# Shaping an antibody against a bacterial hydrolase

The starting design is an antibody Fv modelled against a bacterial alpha/beta fold hydrolase, possibly just one domain of it.

Target: MKEKVVVDKAISLYTESFGDPAHEPIILIMGAMSSAVWWPDEFCSQLAKMGRYVIRYDHRDTGKSTSYEPGQAPYSVEELADDVVRVIDGYGLEAALLQS

Starting design: VH: EVQLVQSGRGLVRPGGSLRLSCAASGFLLRTQSMSWVRQGPGMGLEWVSTINRKGDKTYYVDSVKGRFTISRDNSKDTLFLHMTSLRAEDTAVYYCAKLMVTAAGYKFFTSWGQGTLVTVSS VL: DIVMTQSPSTLSASVGDRVTITCRASQSISDYLAWYQQKPGKAPKLLMYKASTLYTGVPSRFSGSGSGTEFTLTISSLQTDDFATYYCQKSEGVPLTFGPGTKVEIK

In silico complex, binder last:
Amino acid sequence: MKEKVVVDKAISLYTESFGDPAHEPIILIMGAMSSAVWWPDEFCSQLAKMGRYVIRYDHRDTGKSTSYEPGQAPYSVEELADDVVRVIDGYGLEAALLQS
Amino acid sequence: EVQLVQSGRGLVRPGGSLRLSCAASGFLLRTQSMSWVRQGPGMGLEWVSTINRKGDKTYYVDSVKGRFTISRDNSKDTLFLHMTSLRAEDTAVYYCAKLMVTAAGYKFFTSWGQGTLVTVSS
Amino acid sequence: DIVMTQSPSTLSASVGDRVTITCRASQSISDYLAWYQQKPGKAPKLLMYKASTLYTGVPSRFSGSGSGTEFTLTISSLQTDDFATYYCQKSEGVPLTFGPGTKVEIK
Repeated sequence: MKEKVVVDKAISLYTESFGDPAHEPIILIMGAMSSAVWWPDEFCSQLAKMGRYVIRYDHRDTGKSTSYEPGQAPYSVEELADDVVRVIDGYGLEAALLQS
Repeated sequence: EVQLVQSGRGLVRPGGSLRLSCAASGFLLRTQSMSWVRQGPGMGLEWVSTINRKGDKTYYVDSVKGRFTISRDNSKDTLFLHMTSLRAEDTAVYYCAKLMVTAAGYKFFTSWGQGTLVTVSS
Repeated sequence: DIVMTQSPSTLSASVGDRVTITCRASQSISDYLAWYQQKPGKAPKLLMYKASTLYTGVPSRFSGSGSGTEFTLTISSLQTDDFATYYCQKSEGVPLTFGPGTKVEIK
């Protein structure tokens, strides 16, 4: 497991990757709490052993990613979809599978 | 579910033009590189063109350079191939395809459209 | 440009046979090779990439080997679903060149 913080201006997205970068990249999109709670280490490691380059990341306002005061979050649901593109950019990828 | 739905068949004369489209659903087109791959009647597969996910880098097989233009509209999840100066040898089924690109540069096609027959005949 | 070739062009086999298809590159492509299966009237289907990494959902009877200039696709016990044309593909850079195909027919 490797840690990486993807930074785009004022947005900081904490990520963790599992497996071999030569394999097909898959980005796991968490539901709630944090990415490690939603997608545990054992699950990510097993998926990596099955031939995937696995990346999970904390949504803004979760885990180690950028957090805001209540009522001051500057993003919509649509802008959270842009965060997955920020993670792809931060890893220098030209494609990735998405799993939620 | 991932789907790539292509425009209908085309019949054009040599020297004519045609624009193919490929509509994506079940994934965000802006997260993927995309390609066109063609197959002549009774022939093997031939890679035609690739466009990166942002649309600012495009690549073509030599035989179509200057005649074909790949483009994308990420807001409508649609890929295009604009073909001009068409020749008989361009007759083929044209597939749009998702191009996976790993961090180590492995490039391969994971999902394909149903194909569009283009016939160039006088 | 790197030329991709395949042998044999056509292969006749029976259910249960072990089938081996060869792909050759005119210059080394390391392990940057993918394999596809195509049935008549259908789009191709990815079998594996990185010469031997089996794609999700592909049966374990399919395996790949090789690096450099020579690669093989092996079907350990041919099934009725496996009668198809198989293509290798140079999977680095551009052009993303395909081999000419190997047709596996029922004997």

All structures here are computed, and each mutation's effect is inferred from a prediction of the interface rather than measured. Numbering is sequential along each chain. Binder residues carry VH or VL, and unprefixed residues are the target's.

CDR-H1 and CDR-H2 meet a target helix bearing D82, V85, I88 and D89, along with the loop from L93 to A96. CDR-H3 reaches from that loop to the stretch from P21 to P25, while VL sits against A22, H23, E24, G51 and R52. Each step mutates the template, the best design so far.

## 1. What does VH V101->R do in CDR-H3?

It is predicted to diminish binding sharply. The valine packs against E94, and although arginine could in principle pair with that acid, the complex can no longer be modelled reliably. The site may lack room for a long side chain.

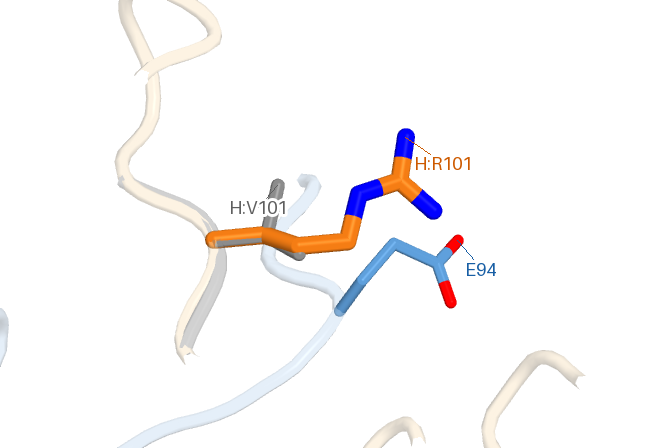
VH V101->R beside E94, with the old side chain gray, the new one orange and target residues blue. These views use one predicted model apiece and draw its polar contacts as dashes; the text goes by what most predictions agree on, which may be fewer bonds.

## 2. How does VL Y55->T fare in CDR-L2?

Binding is predicted to diminish. The tyrosine both packs on E24 and hydrogen-bonds to it. Threonine keeps a hydroxyl but is probably too short to do the same, though its placement is uncertain.

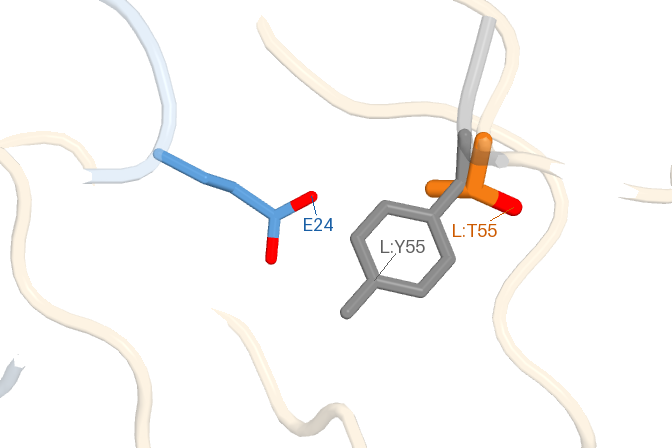
VL Y55->T near E24.

## 3. What follows from VH A104->L in CDR-H3?

A large boost in binding is predicted, and this becomes the template. Alanine touches only A22, whereas leucine covers P21 too. The larger nonpolar side chain likely buries more of this hydrophobic patch.

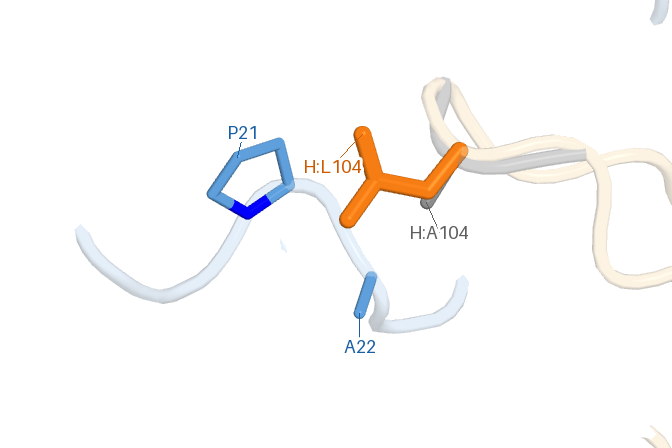
VH A104->L with P21 and A22.

## 4. What happens with VH R30->G in CDR-H1?

Predicted binding diminishes greatly. Arginine forms a salt bridge with D82 and rests against V85. Glycine has no side chain for either job, which may explain why no dependable pose emerges.

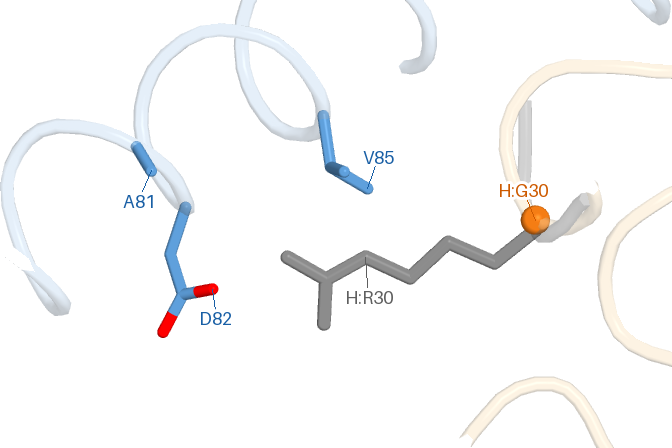
VH R30->G beside A81, D82 and V85.

## 5. How about VH S33->D in CDR-H1?

This is predicted to diminish binding. Serine hydrogen-bonds to the backbone of E94, including a bond between the two main chains. Aspartate instead packs against E94, bringing two negative charges together, so repulsion is a likely cost.

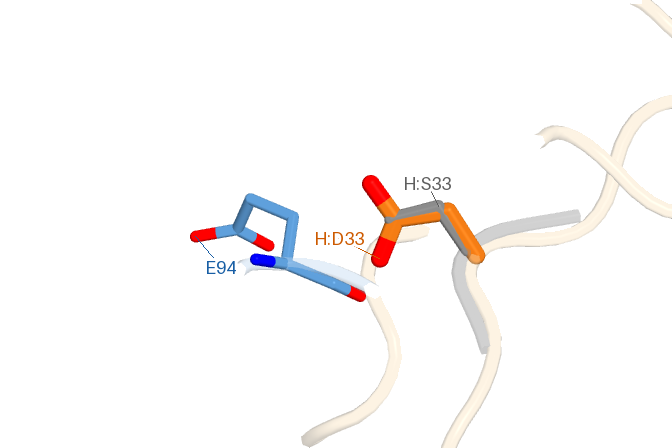
VH S33->D next to E94.

## 6. Where does VH L104->G in CDR-H3 lead?

It leads to greatly diminished binding in the prediction. Leucine's packing on P21 and A22 disappears, glycine makes no lasting contact, and VL K50 loses A22. VH T102 gains a hydrogen bond to the A22 backbone and VH F108 meets E24, but these apparently cannot replace the nonpolar cover.

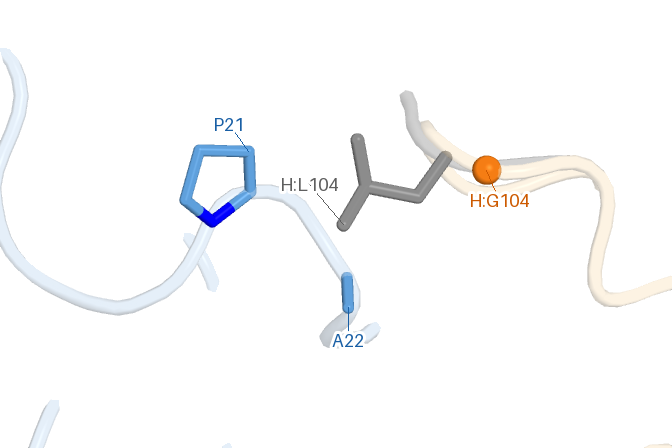
VH L104->G with P21 and A22.

## 7. What does VL Y49->A do in the framework?

The model predicts that it diminishes binding severely. This tyrosine lies against H23 and hydrogen-bonds to the backbones of E24 and G51. Alanine has neither ring nor hydroxyl, and the variant has no trustworthy pose, suggesting that a framework residue can be an anchor.

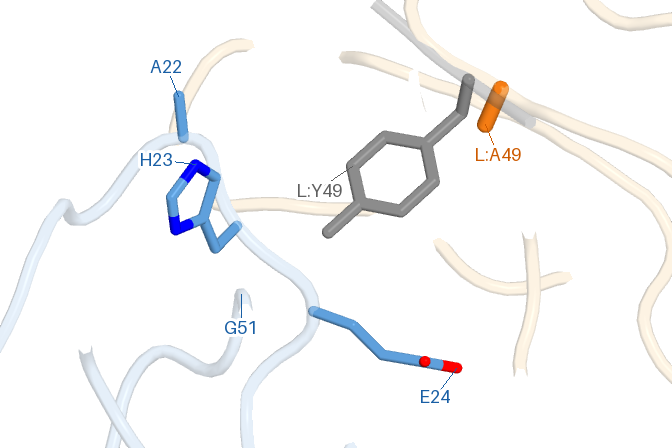
VL Y49->A among A22, H23, E24 and G51.

## 8. How does VH R30->S + T31->V + R53->Y + K98->W fare across the three VH loops?

Together they are predicted to diminish binding greatly. VH S30 gives up the D82 salt bridge and V85 packing, only grazing A96 to L98. VH Y53 still packs on I88 and E94, but trades the D89 salt bridge for a hydrogen bond and loses the L93 backbone. VH V31 adds packing on L98, while VH W98 loses lysine's faint contact with L97.

Elsewhere, VH A103 gains the target's Y53, VH L28 loses L98, and VH Q32 and VH S33 each lose a bond to the target backbone. Removing two salt bridges is a plausible cause, but no mutation is isolated here.

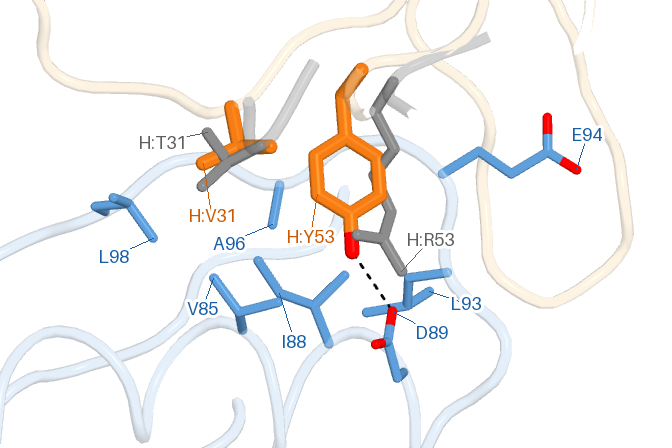
VH R53->Y + T31->V with I88, D89, E94, A96 and L98.

## 9. What comes of VH S33->V + V101->M + VL Y49->F + T56->S?

A steep drop in binding is predicted. Both VH positions, in CDR-H1 and CDR-H3, originally touch E94. VL F49 lacks the hydroxyl available for backbone bonding, and VL S56 alters the CDR-L2 partner of R52. With no reliable pose, their effects cannot be separated.

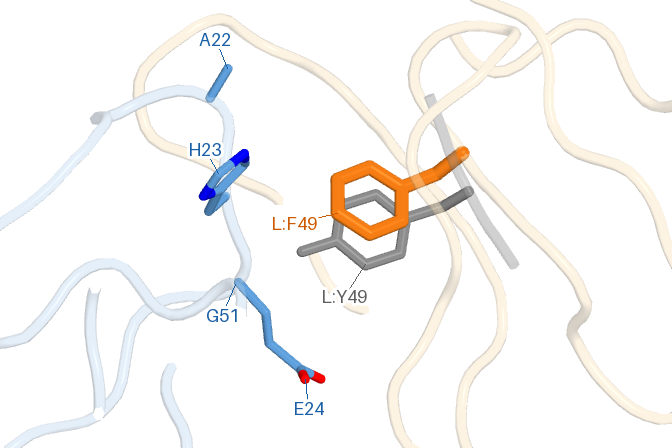
VL Y49->F near A22, H23, E24 and G51.

## 10. What about VH M100->L in CDR-H3?

Binding is predicted to diminish sharply, despite the similar chemistry. Methionine nestles among E24, P25, A95, A96 and L97, linking two stretches of the target. Leucine yields no convincing pose, perhaps because its branched shape cannot fit where a slender, flexible chain does.

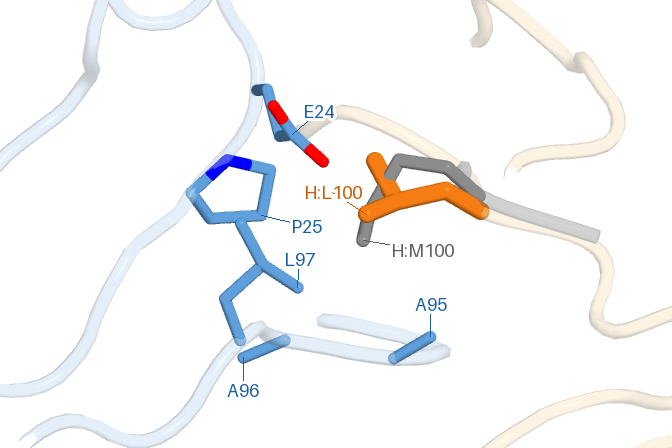
VH M100->L amid E24, P25, A95, A96 and L97.

## 11. How does VH N52->D + R53->V + Y106->I + VL Y55->H turn out?

The set is predicted to diminish binding greatly. In CDR-H2, VH D52 puts an acid where asparagine brushes E94, and VH V53 removes the charge paired with D89. The tyrosines meeting A22 from CDR-H3 and E24 from CDR-L2 also go. Any of these could contribute, and the new contacts are too uncertain to read.

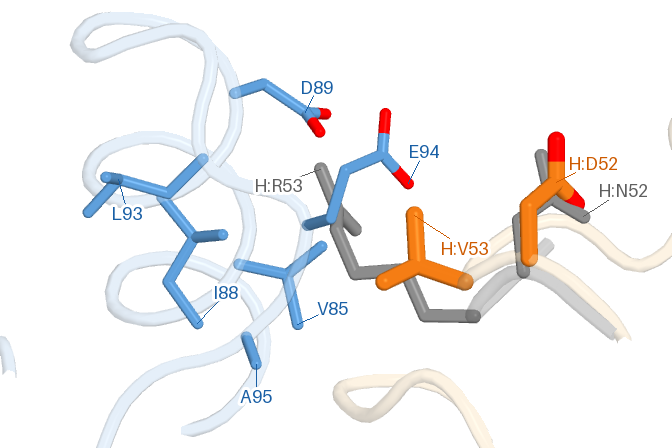
VH R53->V + N52->D, laid onto the template's pose, near I88, D89, L93 and E94.

## 12. What does VL Y55->R do in CDR-L2?

It is predicted to diminish binding. Arginine replaces tyrosine's hydrogen bond and packing with a salt bridge to E24. VH F108 and VL Y49 now pack on E24, but VL T56 loses its bond to R52. A matching charge seems not to make up for tyrosine's fit.

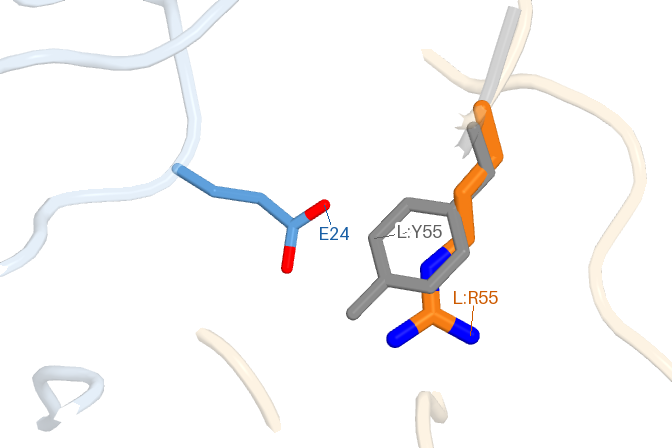
VL Y55->R with E24.

## 13. How does VH T31->V fare alone in CDR-H1?

It is predicted to boost binding and becomes the template. Valine keeps threonine's I88 packing and main-chain bond to A96 and adds L98, although VH R30 loses touch with V85. Swapping a hydroxyl for a methyl likely suits these hydrophobic neighbours, a benefit apparently masked in step 8.

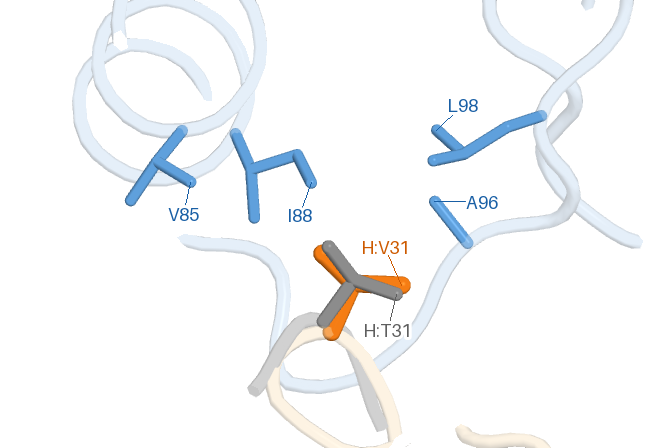
VH T31->V with V85, I88, A96 and L98.

## 14. What follows from VH R53->L in CDR-H2?

Predicted binding diminishes. Arginine packs on I88 and E94, pairs with D89 and hydrogen-bonds to the L93 backbone. Leucine retains only the E94 packing, suggesting that this site needs both reach and a charged tip.

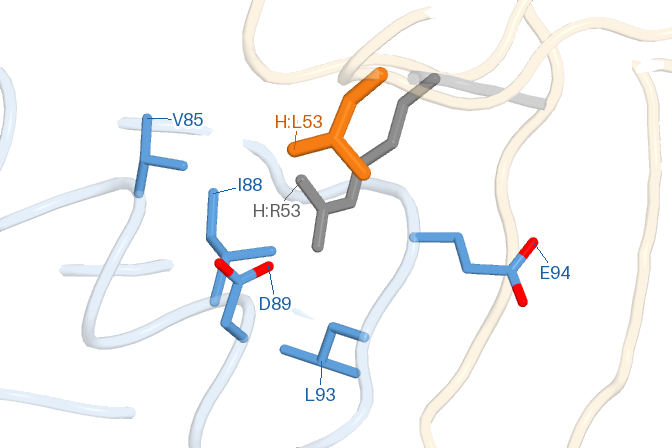
VH R53->L near I88, D89, L93 and E94.

## 15. What happens with VH T102->I in CDR-H3?

This is predicted to diminish binding severely. Threonine sits against A22 and H23, and with isoleucine the model finds no dependable arrangement. Added bulk or the missing hydroxyl could be responsible.

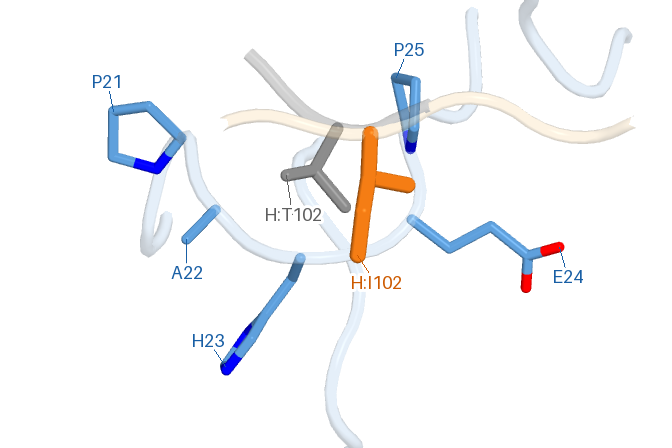
VH T102->I beside the stretch from P21 to P25.

## 16. Where does VH R30->F + Q32->S + T102->N + VL Y55->F lead?

A large loss of binding is predicted. In CDR-H1, the D82 salt bridge becomes impossible and the side chain bonding to the A96 backbone is shortened. The CDR-H3 residue facing A22 and H23 grows, and CDR-L2 loses its hydroxyl beside E24. No reliable pose shows which matters most.

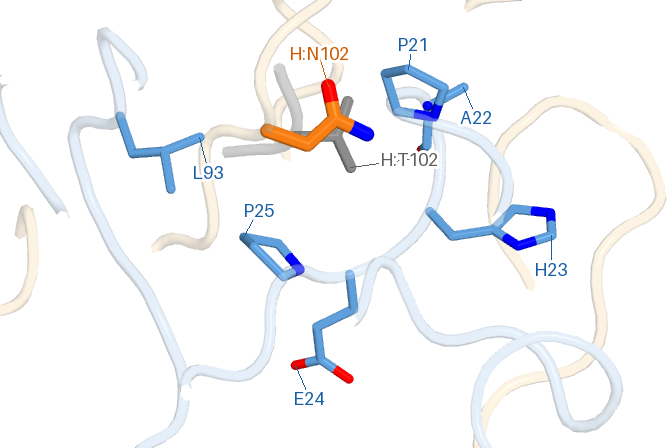
VH T102->N near P21 to P25 and L93.

## 17. What comes of VH L28->K + T102->S + T110->N + VL V94->N?

The combination is predicted to boost binding and becomes the template. In CDR-H3, VH S102 trades H23 packing for a hydrogen bond to the A22 backbone while still packing on A22. VH N110 hydrogen-bonds to E24, which threonine only skimmed, and VH F108 now packs there too.

VH K28 in CDR-H1 gives up leucine's contact with L98, and VL position 94 in CDR-L3 has no steady contact before or after. The new hydrogen bonds may explain the gain, but no single mutation can take credit.

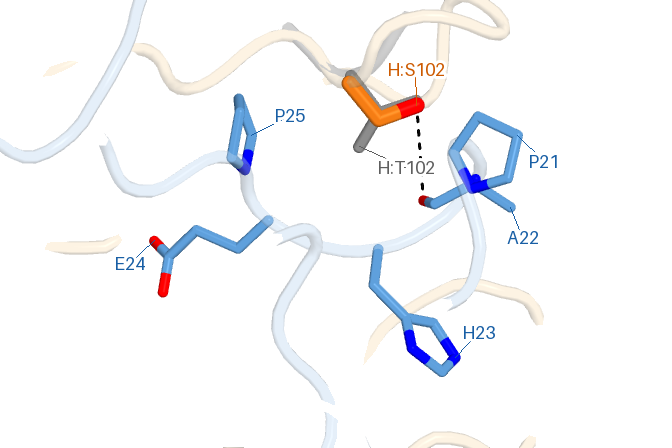
VH T102->S beside the stretch from P21 to P25.

## The resulting design

The best design is that of step 17, carrying VH L28->K + T31->V + T102->S + A104->L + T110->N + VL V94->N. Its interface is modelled with confidence, and it is predicted to bind far better than the start.

Final design: VH: EVQLVQSGRGLVRPGGSLRLSCAASGFKLRVQSMSWVRQGPGMGLEWVSTINRKGDKTYYVDSVKGRFTISRDNSKDTLFLHMTSLRAEDTAVYYCAKLMVSALGYKFFNSWGQGTLVTVSS VL: DIVMTQSPSTLSASVGDRVTITCRASQSISDYLAWYQQKPGKAPKLLMYKASTLYTGVPSRFSGSGSGTEFTLTISSLQTDDFATYYCQKSEGNPLTFGPGTKVEIK

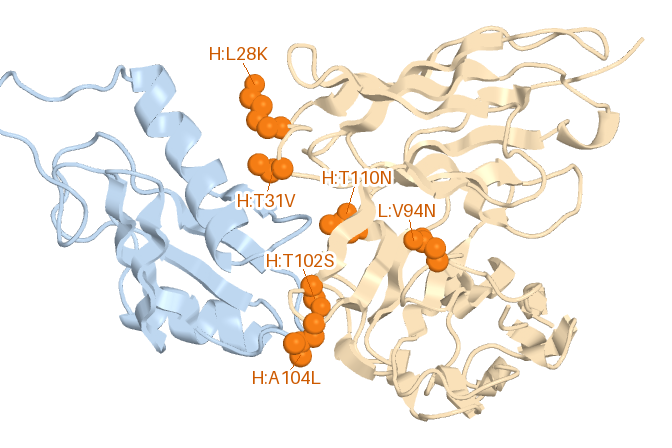
The final complex, with the target pale blue, the binder pale orange and side chains that differ from the start as orange spheres.

## What this target wants

The predictions favor nonpolar side chains of fitting shape: leucine at VH 104 over P21 and A22, valine at VH 31 between I88 and L98, methionine at VH 100 between the two target stretches, and valine at VH 101 against E94.

They favor arginines at VH 30 and VH 53 to meet D82 and D89, and tyrosines at VL 49 and VL 55 around H23, E24 and G51. Serine suits VH 33 against the E94 backbone. A small hydroxyl-bearing residue suits VH 102, and asparagine at VH 110 may help at E24, though the last step's mutations are supported only as a group.

They disfavor an acid beside E94, extra bulk at VH 101 or VH 102, branching at VH 100, and stripping the side chains from VH 30, VH 104 or VL 49. Arginines placed near E24 or E94 also fare worse in the models, so a nearby acid alone is a poor reason to add a positive charge.